# Nanobody variants against a CENP-V/GFA domain-containing protein

The target is a CENP-V/GFA domain-containing protein from Pseudomonadota: MTEYLRGSCLCGGVEYQADKGTVHSASHCYCTMCQKQHGAASGTYANVASAGFSFVKGAGLVTEFHSSDHGRRGFCKVCGSTLTWRSTQSPDRIAITLGTMEPEYDGPVQRELHTDTKPRWLPTA

The starting nanobody, numbered sequentially along its chain: EVQLVESGGGVVQPGRSLRLSCAASGFTEKNYFDHWVRQAPGKGLEWIGWINVFGYPYYNPSLKSLVTISRDDSTNTLYLQMNSLRAEDTAIYYCAREDLRSIYYYLDYWGKGTLVTVSS

The two are predicted to dock like this:
């Protein structure tokens, strides 16, 4: 039986699913691009197989920002919710934002990326 | 210090089954990123598989019918069950862990391995 991670954007116009069996890891990323994209201390993502991921509603509302030579950041063009990150160098993988998941992501978040740019205003405890 | 310790290897007859264990110690992370890899005499490394954080195993397609990977979260132990062993399954079997500090999924930490010899 296939289990799915599921989620949506703030306005509800975009919905997605991802095959739980393809999850590699979940990460907090503190790089400045994630901070700017999310307006937050970090972006938090689960890395899944592209083949196991689909937009099941509103795919046409998803716009990708080309944040670097290889980075692509997907968001809902109506409400702005950040939904995905992917690299053109690794087309078999896609990252999906934990904050857009419902029900809530029920796995661990094991990785912290780019901690050298972690904001000082973020509490450590 | 961090360690991955494989056990359960030995000499077995063809057609028999064997279960290998990998015990992890000294890591702050649970064994969610540990893989089984083997190396037959005179051959290169052959990836066997792993099991993800949700308990879904993923196998090398050429070995899928021969192996089962499982994890005991309470003991931080990864298992490799092998059935219907053949002479070509003779190899050193390694447990290896991904480096979680990198955006690339390299296996940086390796145990010493455990030898499995399938012979009559």
């Amino acid at each position: 039986m296939t289990e799915y991670l599921r989620g949506s954007c703030l306005c509800g116009g975009v919905e997605y699913q991802a095959d739980k069996g393809t999850v590699h890891s979940a990460s907090h990323c503190y790089c400045t691009m994630c901070q700017k994209q999310h307006g937050a201390a970090s972006g938090t993502y689960a890395n899944v197989a592209s083949a196991g991921f689909s937009f099941v509603k509103g795919a046409g509302l998803v716009t990708e920002f080309h944040s670097s030579d290889h980075g692509r950041r997907g968001f809902c063009k109506v409400c702005g919710s950040t939904l995905t990150w992917r690299s053109t160098q690794s087309p078999d993988r896609i990252a999906i934002t934990l904050g857009t998941m419902e029900p809530e992501y029920d796995g661990p978040v094991q990785r912290e990326l780019h901690t050298d740019t972690k904001p000082r205003w973020l509490p450590t405890a | 210090e961090v360690q991955l310790v494989e056990s359960g290897g030995g000499v077995v007859q063809p057609g028999r089954s064997l279960r290998l264990s990998c015990a992890a110690s000294g890591f702050t992370e649970k064994n969610y990123f540990d893989h089984w890899v083997r190396q037959a005499p005179g051959k290169g490394l052959e990836w066997i598989g792993w099991i993800n954080v949700f308990g879904y195993p993923y196998y090398n397609p050429s070995l899928k019918s021969l192996v089962t990977i499982s994890r005991d979260d309470s003991t931080n132990t990864l298992y490799l069950q092998m059935n219907s062993l053949r002479a070509e399954d003779t190899a050193i079997y390694y447990c290896a862990r991904e480096d979680l500090r990198s955006i690339y999924y390299y296996l940086d930490y390796w145990g010493k391995g455990t030898l499995v010899t399938v012979s009559s």

All structures here, and all judgments of whether binding rises, falls or holds, are computed rather than measured.

1. What happens when the binder's CDR3 tyrosine 104 is mutated to tryptophan? The result is a predicted gain, and the variant becomes the parent sequence for the next step. The tyrosine has no lasting contact, whereas the larger indole lies against target strand residues His24, Ser25, Ser27 and Arg111. That extra reach probably outweighs the lost contact between binder Ile103 and target Leu113.

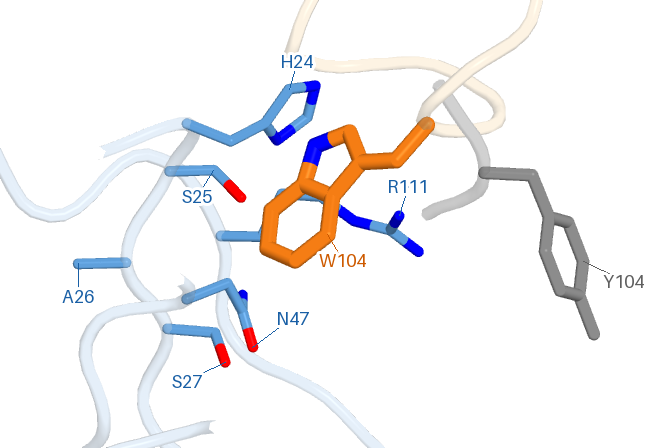
Tyrosine 104 (gray, overlaid on the new pose) to tryptophan (orange), with target residues including His24, Ser25, Ser27 and Arg111 (blue). Dashes in these pictures mark polar contacts in a single prediction; only those that persist from model to model count as bonds in the text.

2. Next door in CDR3, does mutating tyrosine 105 to phenylalanine matter? Predicted binding is about the same, and the parent sequence stays. Either ring rests against target His24 and Arg93, suggesting that the hydroxyl adds little.

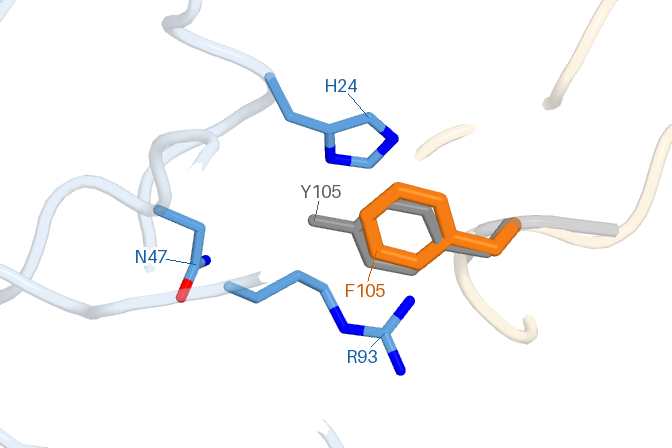
Tyrosine 105 to phenylalanine, beside target His24, Asn47 and Arg93.

3. What about two CDR2 mutations together, tryptophan 50 to isoleucine and proline 57 to glutamine? The pair is predicted to bind far worse and is dropped. Binder Trp50 hydrogen-bonds to the backbone of target Gly21 and leans on Thr22 and His24, while Pro57 only grazes Gly21. The variant cannot be placed reliably on the target. Losing the indole's surface and hydrogen bond is a plausible cause, but this step cannot separate the two mutations.

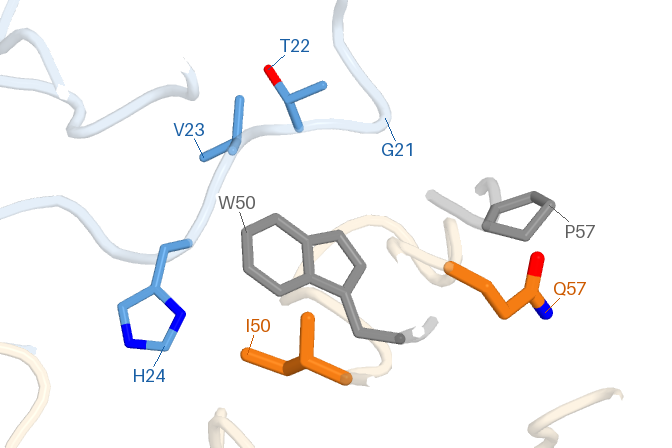
Tryptophan 50 to isoleucine and proline 57 to glutamine, with target Gly21 through His24.

4. How does phenylalanine 54 to isoleucine, also in CDR2, fare? It brings a predicted loss, so phenylalanine stays. The ring touches Lys20, Val23, Tyr105, Asp106 and Gly107, all on the target. Isoleucine keeps only the first three, and binder Trp104 loses target Ser27. A shorter, branched hydrophobe apparently cannot fill this site.

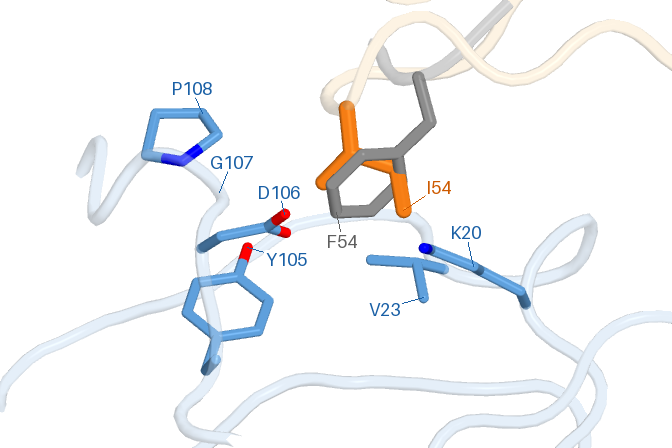
Phenylalanine 54 to isoleucine, among target Lys20, Val23 and Tyr105 through Pro108.

5. What comes of pairing glutamate 29 to aspartate in CDR1 with proline 57 to threonine in CDR2? Together they are predicted to boost binding, and both enter the parent sequence. Before and after, binder position 29 has no stable target contact and position 57 merely brushes target Gly21. The contacts do not explain the gain, and neither mutation can be credited alone.

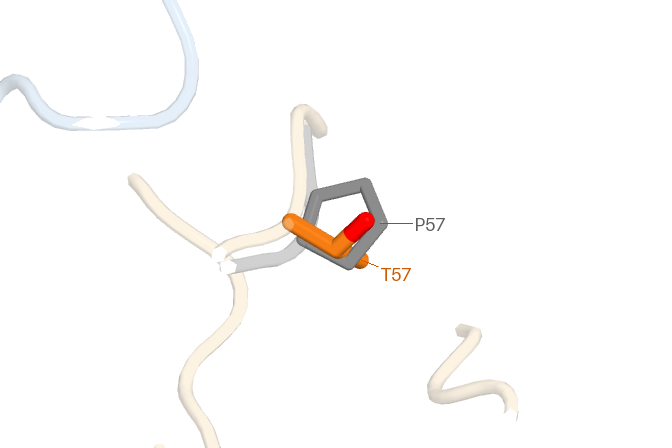
Proline 57 to threonine, with no target residue near enough to draw.

6. Back in CDR2, what does phenylalanine 54 to serine do? It is predicted to diminish binding sharply and is discarded. The ring spans from target Lys20 and Val23 to the target loop at Tyr105 through Gly107, whereas the serine variant yields no dependable model of the complex. Serine is probably too small and polar to replace that packing.

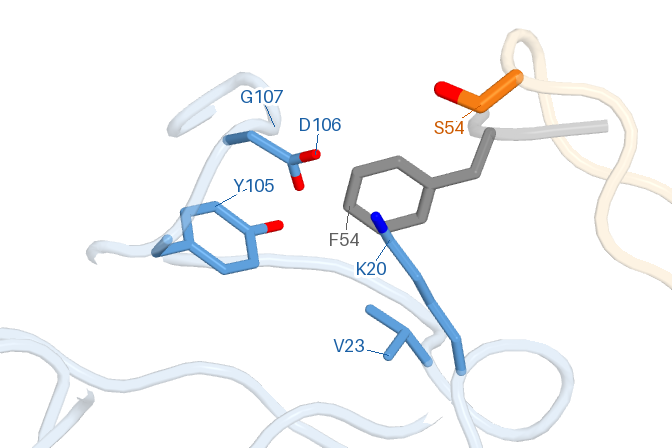
Phenylalanine 54 to serine, overlaid on the earlier pose, with target Lys20, Val23 and Tyr105 through Gly107.

7. And phenylalanine 33 to isoleucine, in CDR1? This variant is predicted to bind far better and becomes the parent sequence. Both side chains contact target His24, but binder Asn31 now hydrogen-bonds to target Gln110, while Trp104 gives up target Asn47. The smaller side chain may let CDR1 settle into a position that allows the new bond.

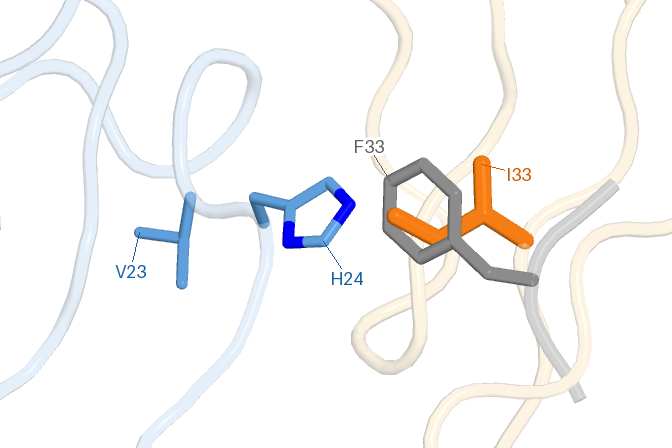
Phenylalanine 33 to isoleucine, beside target Val23 and His24.

8. How does the binder respond to tyrosine 105 to glutamine in CDR3? It is predicted to bind worse, so tyrosine remains. Glutamine does not sustain the ring's contacts with target His24 and Arg93. Binder Trp104 also loses target His24 and Ser25, and the Asn31 bond to target Gln110 disappears. A new backbone hydrogen bond from binder Leu100 to target Arg111 seems too little to compensate.

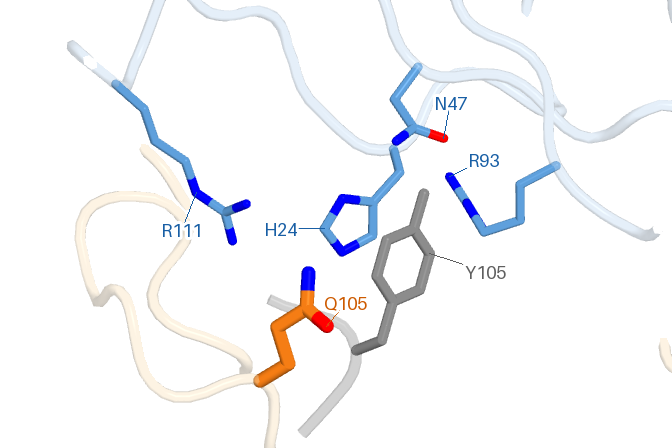
Tyrosine 105 to glutamine, with target His24, Asn47, Arg93 and Arg111.

9. What follows from glutamate 98 to serine, earlier in CDR3? A large predicted loss follows, and the parent sequence stands. Glu98 both touches and hydrogen-bonds to target His24; with serine, the binder's placement becomes uncertain. A carboxylate is a good partner for a histidine ring, and serine is probably too short to reach it.

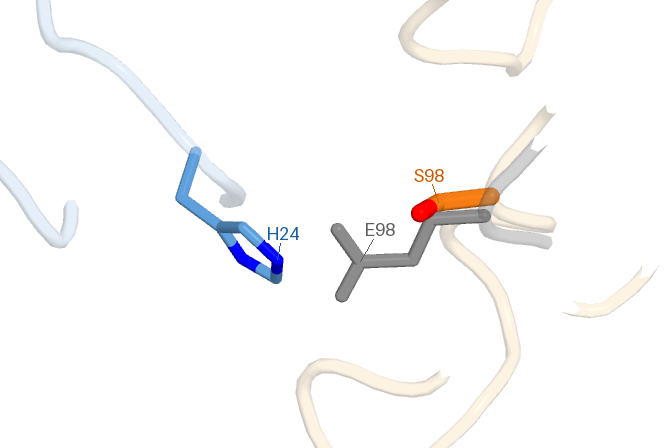
Glutamate 98 to serine, with target His24.

10. What if CDR3 takes both arginine 101 to proline and serine 102 to asparagine? Predicted binding falls steeply, and neither is kept. Arg101 skims target Gln110 and Arg111, and proline similarly skims His24, Ser25 and Arg111. Asn102 retains serine's backbone hydrogen bond to target Arg111 and adds packing there. However, binder Leu100 loses target His24, and Trp104 loses target Ser25 and Ala26. Proline's restricted backbone may reshape the loop, though its effect is not isolated.

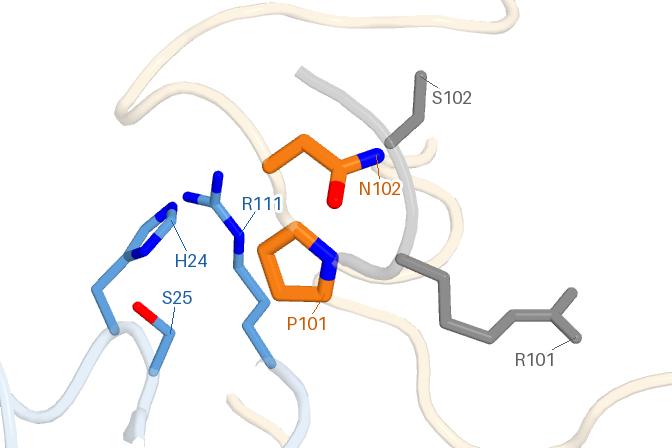
Arginine 101 to proline and serine 102 to asparagine, the old binder overlaid on the new pose, with target His24, Ser25 and Arg111.

11. Where does tyrosine 58 to threonine, in CDR2, lead? It leads to a large predicted loss and is set aside. Tyrosine sits against target Thr22 and Ala49, while threonine makes only glancing contact with Gly21 and Thr22. The ring's length seems necessary to bridge this target helix and strand.

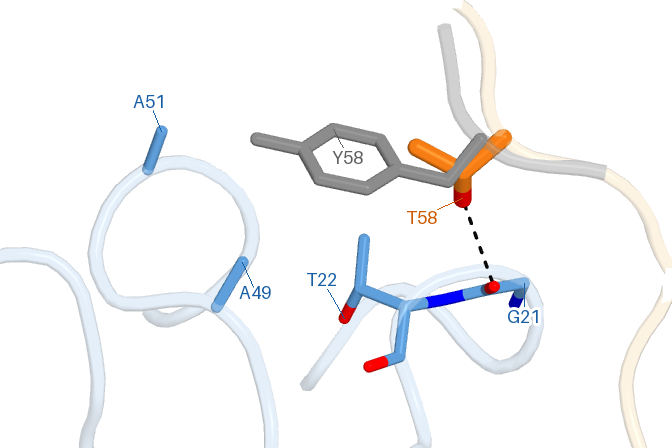
Tyrosine 58 to threonine, near target Gly21, Thr22, Ala49 and Ala51.

12. What is the effect of tyrosine 105 to leucine in CDR3? The mutation is predicted to diminish binding and is not retained. Leucine scarcely reaches the ring's partners, target His24 and Arg93. Binder Asn31 loses its bond to target Gln110, and Trp104 loses target Ser25 and Ala26. Hydrophobicity alone appears not to replace a flat ring.

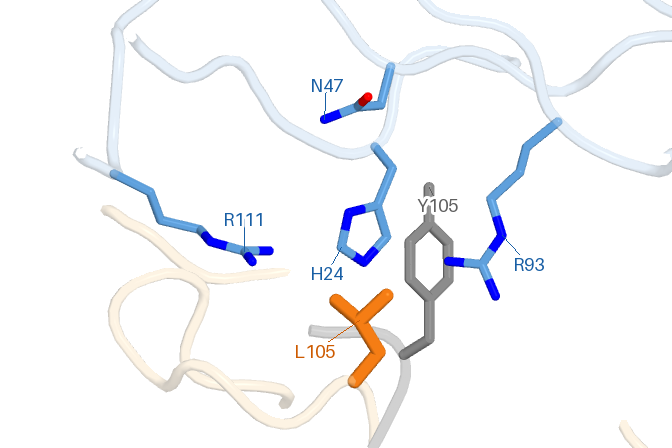
Tyrosine 105 to leucine, with target His24, Asn47, Arg93 and Arg111.

13. How about phenylalanine 54 to threonine in CDR2? The variant is predicted to bind far worse, leaving the parent sequence unchanged. No trustworthy pose emerges without the ring that lies between target Lys20, Val23 and the Tyr105 loop. Alongside serine and the milder loss with isoleucine, this suggests that both size and nonpolar surface count here.

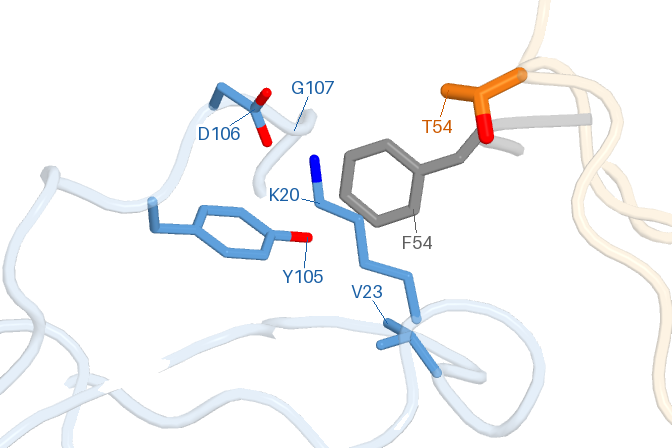
Phenylalanine 54 to threonine, overlaid on the earlier pose, with target Lys20, Val23 and Tyr105 through Gly107.

14. What does tyrosine 105 to glycine do in CDR3? It gives a predicted loss, and tyrosine stays. Contact with target Arg93 vanishes, and that with His24 becomes faint. Binder Trp104 trades target Ser25 and Ala26 for Asn47 and Arg93, perhaps shifting toward the vacated space, and Asn31 again loses its bond to target Gln110.

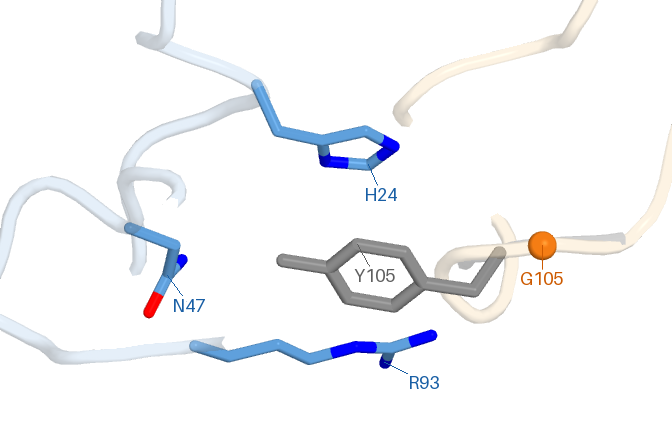
Tyrosine 105 to glycine, beside target His24, Asn47 and Arg93.

15. Does tyrosine 58 to phenylalanine in CDR2 make a difference? Predicted binding holds roughly level, so the parent sequence is kept. Phenylalanine preserves the contacts with target Thr22 and Ala49, although binder Leu100 loses target His24. Set against threonine, this implies that the ring matters more than the hydroxyl.

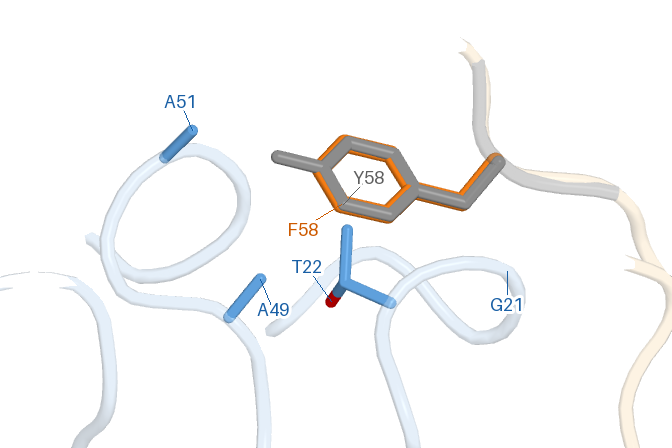
Tyrosine 58 to phenylalanine, near target Gly21, Thr22, Ala49 and Ala51.

The best design overall carries Asp29, Ile33, Thr57 and Trp104, and is predicted to bind far better than the start: EVQLVESGGGVVQPGRSLRLSCAASGFTDKNYIDHWVRQAPGKGLEWIGWINVFGYTYYNPSLKSLVTISRDDSTNTLYLQMNSLRAEDTAIYYCAREDLRSIWYYLDYWGKGTLVTVSS

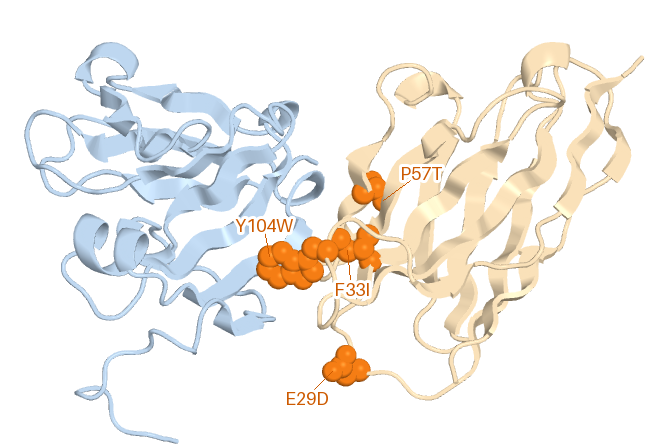
The final complex, with the target pale blue, the binder pale orange and the side chains that differ from the start as orange spheres.

So what does this target want? The predictions favor a binder that surrounds target His24 with Ile33, Trp50, Leu100, Trp104 and Tyr105, and hydrogen-bonds to it through Glu98. In the confidently modelled final interface, binder Trp50 and Asn52 also bond to the target backbone around Gly21, Asn31 to target Gln110, and the Ser102 backbone to target Arg111.

On the binder, the predictions prefer tryptophan at 104, phenylalanine at 54, and tyrosine or phenylalanine at 58 and 105, yet isoleucine over phenylalanine at 33. They argue against giving up the rings at 54, 58 or 105, shortening Glu98 to serine, or combining Ile50 with Gln57 or Pro101 with Asn102.